Designing a nanobody against bacterial NIF3 1

This site on the bacterial protein NIF3 1 posed a problem of mixed chemistry. Its helices were rich in glutamate and serine, which are costly to strip of water, while its loops mixed more acidic residues with proline and tyrosine rings. A binder had to cover the nonpolar patches without leaving buried polar groups unpaired. Every structure and binding effect described here was computed, not measured.

Target sequence: MYKLNFFVPLEDKESVKEALFSIGVGRYEKYESCSFETLGAGQFKPIKDANPYIGKVNKLEKVQEYKVEMICSDELIKEAIKVLKESHPYEEVAYEVFKMEEF

Starting nanobody (VHH): QVQLQESGGGLVQAGGSLRLSCAASGSTSSIKFWGWYRQAPGKQRELVAVIIKDLTFYADSVKGRFTISRDNAKNTVYLQMDSLRPEDTAVYYCNAIEKGVPPKRYWGQGTQVTVSS

In silico complex, binder last:
């Protein structure tokens, strides 16, 4: 069992979540469409080799975004990452995958 | 740059149908995300439908009644709205997204849809 976390703009949160739920991400026991989300502030600074369409190299950018957290089965995690990248508006998607221990 | 122009809005009776169009012009070859959003007075803009390549997604409130489609030859995105209800009354906006860091978003000016009882 994996924990999948990703970061997404406010306007795209629901469409990305639905793309992941549609392939079975967020299922646990008797529940489906399971997620948790936190509104936060992301930031980044493009550097010389970045392809910045918006902003300037060496200028700090700040954006409002959600961190979305989902449980994902071992069998689905690779497909989940593919779906996340395809449905996400960013060319380079910020995401994290953690293996969950059972006790 | 991409410019979006919506059309097809108007006044319609409950139970009726409308077809919205969004014509895109400019450098559209890198646009893969198309959507319709709506905003009723005093409410936040909400997602109605999205088309990403061959995948379509709908808000629960419109599933089974609305259909998003795309005509690549005409560079146009459609929203077919059937079984319209008074709560569908809103300004409808076309949206297009060019992937990037950050992505670039394009919005139309909106078209009014009014559904009378």
């Amino acid at each position: 069992m994996y924990k999948l976390n990703f970061f997404v703009p406010l306007e795209d949160k629901e469409s990305v979540k639905e793309a992941l739920f549609s392939i079975g991400v967020g299922r646990y026991e008797k529940y489906e469409s399971c997620s948790f989300e936190t509104l936060g502030a992301g930031q980044f600074k493009p550097i010389k080799d970045a392809n910045p369409y918006i902003g300037k190299v060496n200028k700090l950018e700040k954006v409002q975004e959600y961190k979305v957290e989902m449980i994902c089965s071992d069998e689905l995690i690779k497909e989940a990452i593919k779906v996340l990248k395809e449905s996400h508006p960013y060319e380079e998607v910020a995401y994290e995958v953690f293996k969950m221990e059972e006790f | 740059q991409v410019q979006l122009q919506e059309s097809g809005g108007g006044l319609v009776q409950a139970g009726g149908s409308l077809r919205l169009s969004c014509a895109a012009s400019g450098s559209t070859s890198s646009i893969k995300f198309w959507g319709w959003y709506r905003q009723a007075p005093g409410k936040q803009r909400e997602l109605v439908a999205v088309i990403i390549k061959d995948l379509t997604f709908y808000a629960d409130s419109v599933k089974g009644r609305f259909t998003i489609s795309r005509d690549n030859a005409k560079n146009t995105v459609y929203l077919q709205m059937d079984s319209l209800r008074p709560e569908d009354t809103a300004v409808y906006y076309c949206n297009a997204i060019e992937k990037g860091v950050p992505p670039k978003r394009y919005w139309g000016q909106g078209t009014q849809v009014t559904v009378s009882s």

Residues are numbered sequentially along each chain, not by an antibody scheme. Each design was made from, and compared with, the best one so far, called the template. The first template was the starting nanobody, which could not be placed reliably on the target.

The first design made the substitution Y106L in CDR3, where the tyrosine had no assignable partner. It was predicted to impair binding. The leucine variant could not be placed either, so the comparison was uncertain and no contact explained it.

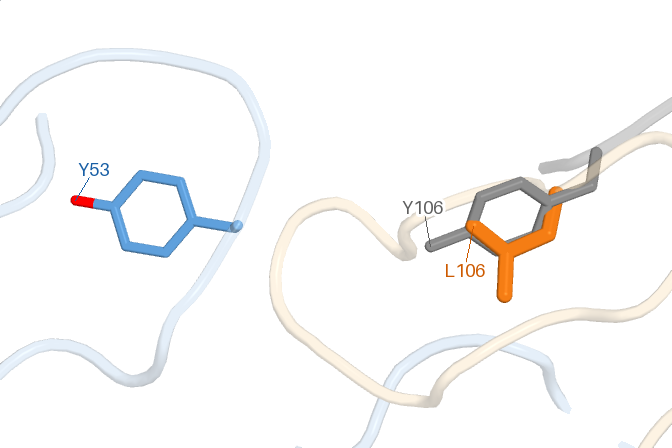
Y106L near target Y53, with the old side chain gray, the new one orange and target residues blue, as in all the close-ups. The close-ups each come from a single predicted structure, whose polar contacts are dashed; the text counts only contacts that most of the models share.

The second design combined F33K in CDR1 with K53N in CDR2, again with no known contacts for the old residues. The pair was predicted to improve binding, and this became the template. The nanobody now had a defined pose, in which its K33 hydrogen-bonded to target S15 and the backbone of target S87, while its N53 grazed target E86. A lysine plausibly suited this polar, acidic surface better than a phenyl ring, though neither substitution was tested alone.

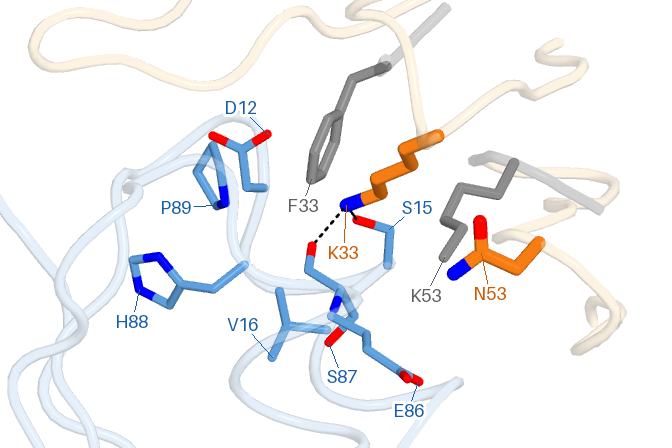
F33K and K53N with target D12, S15, V16, E86, S87, H88 and P89.

Next came V101F in CDR3. The valine had rested against target I54 and Y90 and shared a backbone hydrogen bond with target Y53. The design was expected to be a stronger binder and was carried forward. The phenylalanine lay against target F44 and Y90, without that hydrogen bond. Burying a larger ring among aromatic neighbours probably more than repaid the loss.

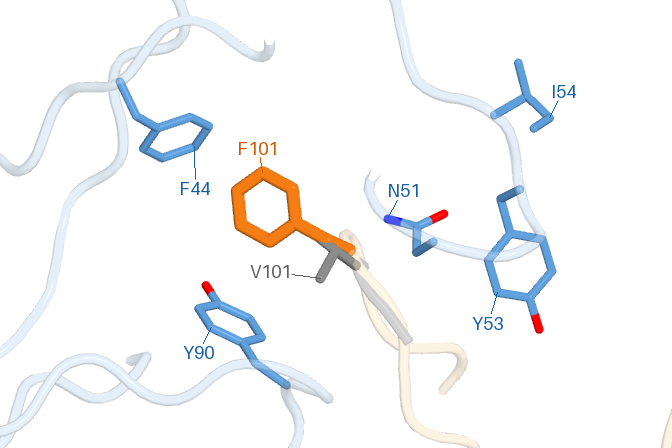
V101F with target F44, N51, Y53, I54 and Y90.

P103A replaced a CDR3 proline that sat against target P89 and Y90. It was predicted to impair binding, so the proline stayed. Alanine still reached P89 but no longer Y90. The proline ring likely supplied both nonpolar surface and a backbone restraint that a methyl group could not.

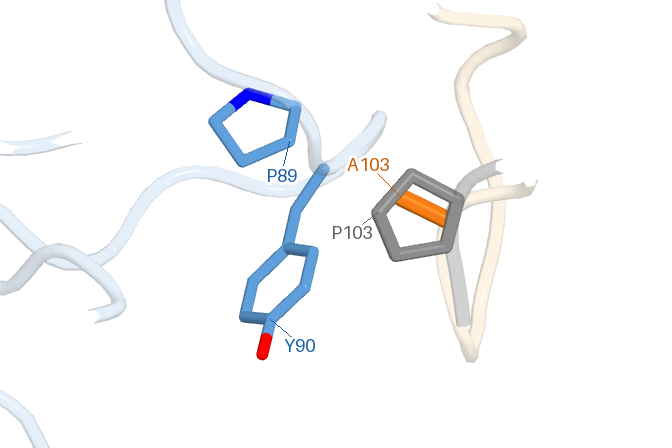
P103A with target P89 and Y90.

P103L put a larger side chain at the same contact with target P89 and Y90. This design was expected to be a much weaker binder and was dropped. It had no dependable pose at all. Taken with alanine, it suggested that the position needed proline's particular shape and stiffness, and that hydrophobic character alone was not enough.

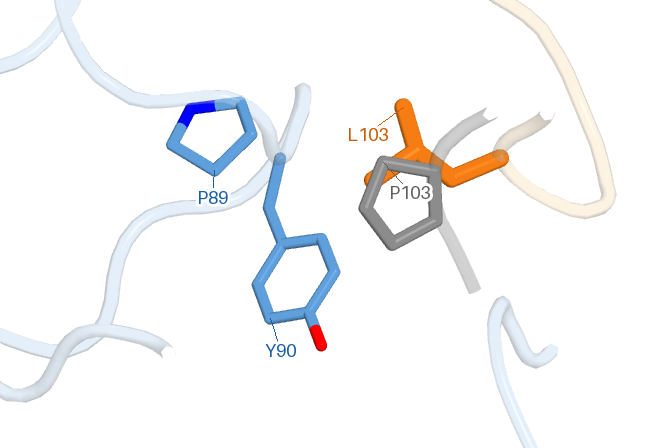
P103L with target P89 and Y90.

In CDR2, F57L changed a ring that covered target S15, E18 and A19. Predicted binding was essentially unchanged, and the template stood. Leucine held on to E18 and A19 but not S15. Elsewhere, binder F101 gained contact with target Y53, and binder L47 lost target E18. A medium-sized aliphatic side chain apparently served this helix about as well as an aromatic one.

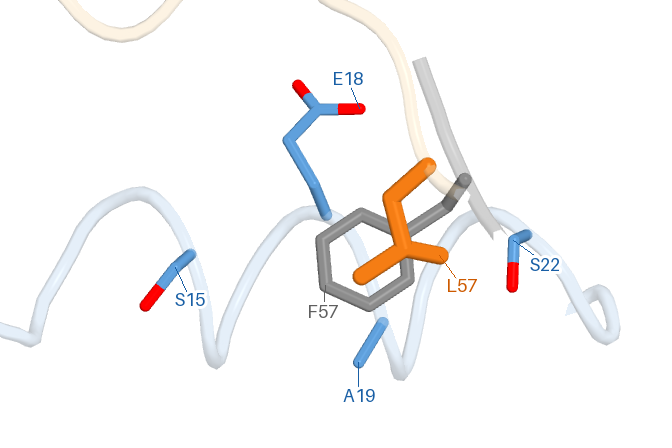
F57L with target S15, E18, A19 and S22.

K32F altered a CDR1 lysine that had no consistent contact with the target. The design was expected to bind about as well as the template and was not adopted. The new ring settled on target S87, H88 and P89, and binder K33 gained a salt bridge to target D12. However, K33 lost its bond to the target S87 backbone, and binder L47 came away from target S15 and E18. The gains and losses may have cancelled.

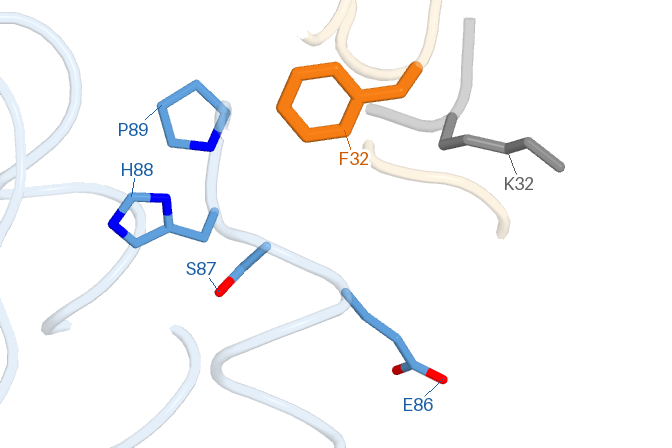
K32F with target E86, S87, H88 and P89.

G100P and P103S were made together in CDR3. The glycine had formed a backbone-to-backbone hydrogen bond with target P89, and the proline had lain against target P89 and Y90. The pair was predicted to impair binding severely and was discarded. No reliable pose remained. Proline lacks a backbone NH and cannot adopt many of glycine's conformations, while serine would loosen position 103, so either could have disrupted the loop.

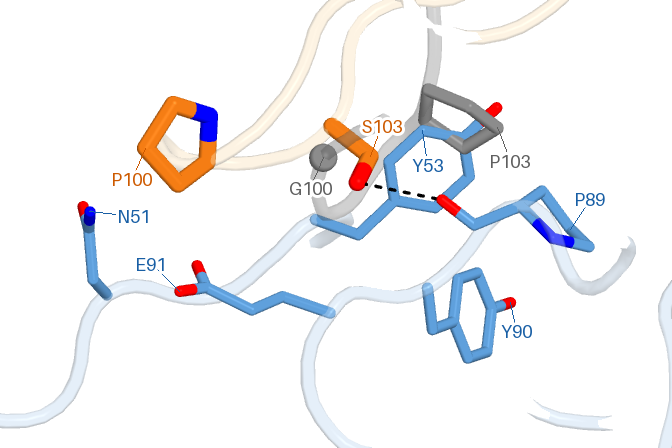
G100P and P103S with target N51, Y53, P89, Y90 and E91.

Another design spanned the three loops, with I31V in CDR1, L55M and F57L in CDR2, and I97V in CDR3. In the template, binder I31 had no steady partner, L55 touched target V83, F57 covered target S15, E18 and A19, and I97 touched target P89. The combination was predicted to improve binding and became the template.

Its new side chains explained little. V31 stayed out of contact, M55 only brushed target A19, V83 and E86, L57 rested on target E18 and A19, and V97 skimmed target D12 and P89. Around them, binder K33 traded its bond to the target S87 backbone for a salt bridge with target D12, binder L47 shifted from target E18 to E14, and binder I52 lost target E86. The slimmer residues may have let the nanobody seat differently, but no single substitution could be credited.

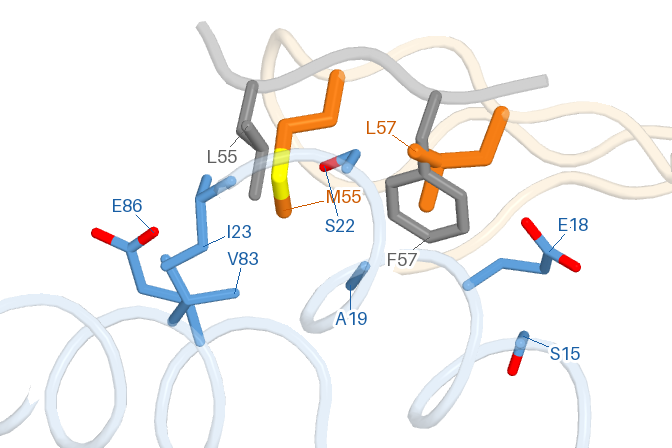
F57L and L55M with target S15, E18, A19, S22, I23, V83 and E86.

S29A removed a hydroxyl from a CDR1 residue with no lasting target contact. It was predicted to leave binding about the same and was not kept. Alanine found no partner either, as would fit a position outside the interface.

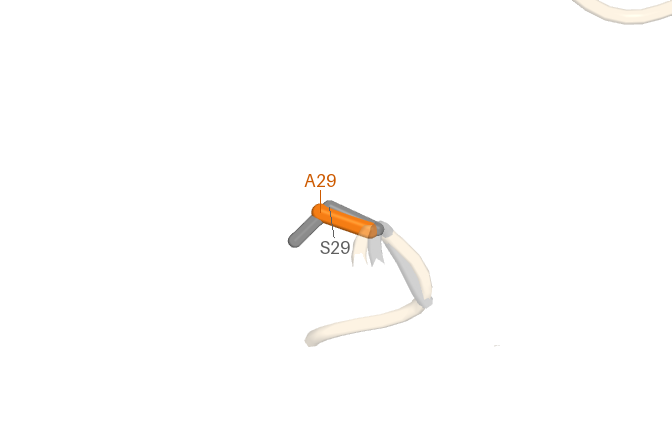
S29A, with no target residue close enough to be drawn.

Y58R in CDR2 was then combined with P103N, K104N and R105N in CDR3. Binder Y58 had grazed target E18, P103 had sat on target P89 and Y90, and K104 had leaned on and hydrogen-bonded to target Y53. Binder R105 had lain along target E11, forming salt bridges to it and to D12. The result was expected to be a far weaker binder, and the template was retained.

R58 and N104 kept their predecessors' contacts, but N103 lost target Y90, and N105 made only a hydrogen bond to target D12. Binder K99 picked up target Y90 while losing its bond to the target E86 backbone. Removing the proline and the charge facing the acidic pair were the likeliest costs, though their shares could not be separated.

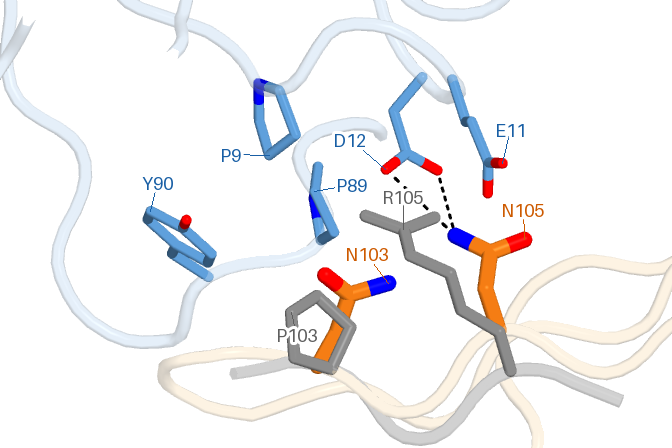
P103N and R105N with target P9, E11, D12, P89 and Y90.

The next design carried I52T and M55I in CDR2 with V97Y and K99W in CDR3. Binder I52 had pressed on target S87, while M55 and V97 had made only their glancing contacts. Binder K99 had stretched across target P89 and E91 and hydrogen-bonded to the backbone of target K85 and E86. These substitutions were predicted to impair binding greatly, and none was kept. The nanobody could no longer be placed with confidence. Tryptophan could hardly reproduce lysine's bonding to backbone carbonyls, and the bulky new rings may have crowded the interface, but the CDR2 changes could also have contributed.

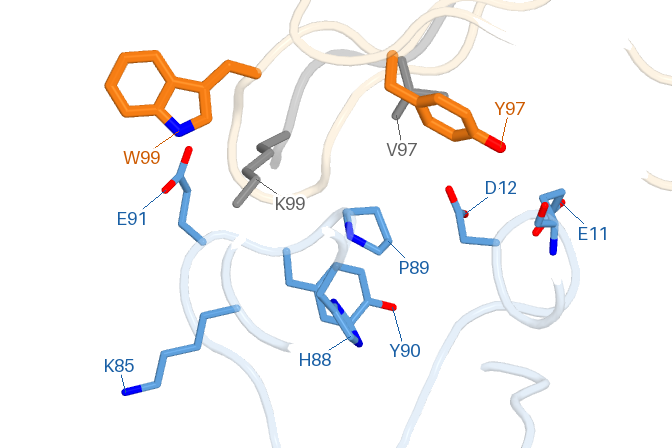
K99W and V97Y, laid onto the earlier design's pose, with target E11, D12, K85, H88, P89, Y90 and E91.

L57N in CDR2 was paired with P102D in CDR3. The leucine had covered target E18 and A19, and the proline had touched target I54. This design was expected to bind much more weakly and was set aside. N57 kept target E18 and hydrogen-bonded to target S22 but left A19, and D102 had no stable partner. Binder K99 gained bonds to the backbone of target H88 and Y90 while losing E86 and P89, binder G100 gained a backbone bond to target E91, and binder F101 lost target F44. The added hydrogen bonds apparently did not make up for the lost nonpolar packing.

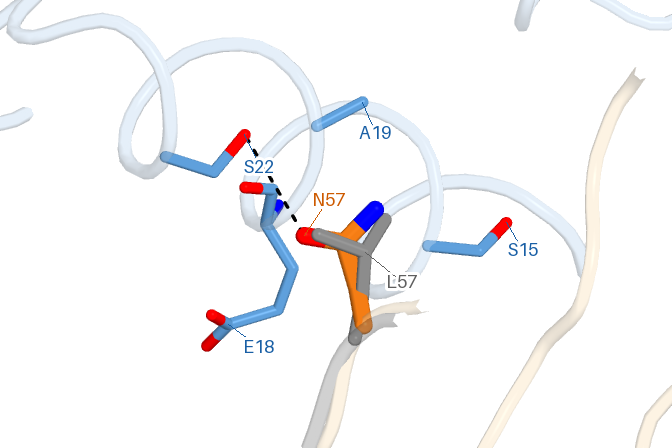
L57N with target S15, E18, A19 and S22.

K32F was tried again on the current template, where the lysine still had no steady partner. It was predicted to improve binding and was carried forward. The ring again covered target S87, H88 and P89, and binder K99 moved a hydrogen bond from the backbone of target E86 to that of H88. This time binder K33 and L47 gave up nothing, having already rearranged in the template. That may be why the same packing now gave a net gain, and it showed that a neutral substitution could be worth retesting after its surroundings changed.

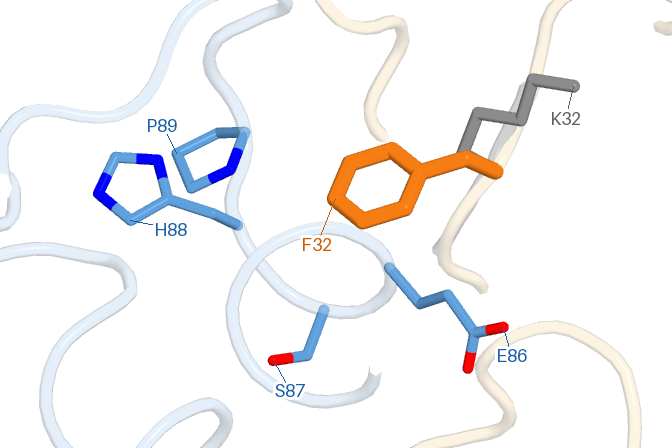
K32F with target E86, S87, H88 and P89.

P103R returned to the CDR3 proline lying on target P89 and Y90. It was predicted to impair binding sharply and was rejected. Arginine touched target P9 and P89 and even formed salt bridges with target E11 and D12, but it lost Y90, and binder V50 lost target S15. Those acids were already paired with binder R105, so another cation probably added little, while the proline's fit and rigidity were gone.

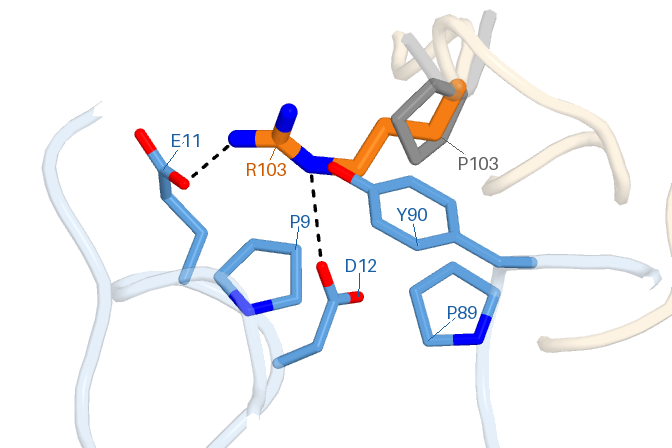
P103R with target P9, E11, D12, P89 and Y90.

N53R and T56I were made together in CDR2, where the asparagine had only brushed target E86 and the threonine had no regular contact. Predicted binding stayed about level, and the template was unchanged. Neither new side chain engaged the target steadily, which suggested that extra positive charge did little without a partner in reach.

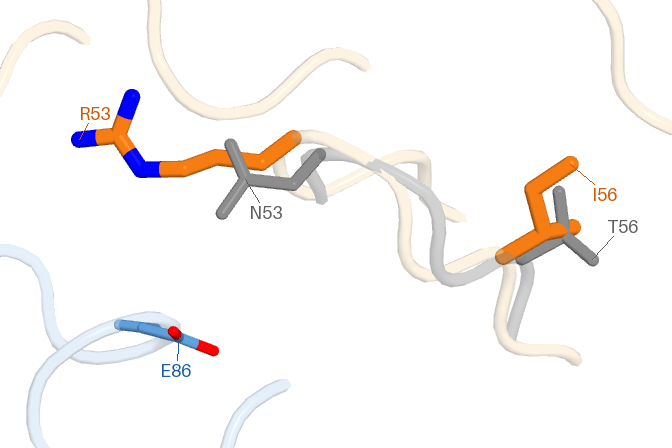
N53R and T56I with target E86.

The best design overall was the one produced by the second test of K32F. It carried I31V, K32F, F33K, K53N, L55M, F57L, I97V and V101F, had a confidently modelled interface, and was expected to be a far stronger binder than the starting nanobody.

Final sequence: QVQLQESGGGLVQAGGSLRLSCAASGSTSSVFKWGWYRQAPGKQRELVAVIINDMTLYADSVKGRFTISRDNAKNTVYLQMDSLRPEDTAVYYCNAVEKGFPPKRYWGQGTQVTVSS

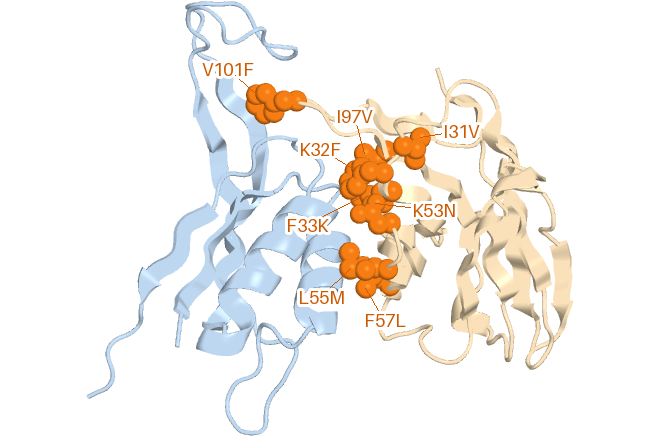
The whole final complex, with the target pale blue, the binder pale orange and the side chains that differ from the start as orange spheres.

The predictions favored a binder whose CDR3 fitted closely around target P89 and Y90. Binder K99 bonded to the backbone of target K85 and H88, G100 bonded to the backbone of target P89, and the aromatic F101 met target F44, I54 and Y90. Binder P102 rested on target I54 and P103 on target P89 and Y90, while F32 from CDR1 added a ring over target S87, H88 and P89. Single substitutions supported F32, F101 and P103 directly, whereas the case for the others rested on contacts and combined changes.

On the acidic stretch, the favored design placed positive charges at specific partners: binder K33 at target D12 and S15, binder R105 at target E11 and D12, and framework K63 at target E18, where the nearby binder D60 remained an untested like-charge contact. Binder L47, V50, I52, M55 and L57 gave the helices nonpolar cover, with leucine or phenylalanine about equally acceptable at 57. The changes tried at binder positions 29 and 56, and arginine for asparagine at 53, mattered little. The predictions argued most clearly against replacing P103, even to gain salt bridges. They also disfavored combinations that put proline at 100 or bulky rings at 97 and 99, removed the charge at 105, or made 57 and 102 polar.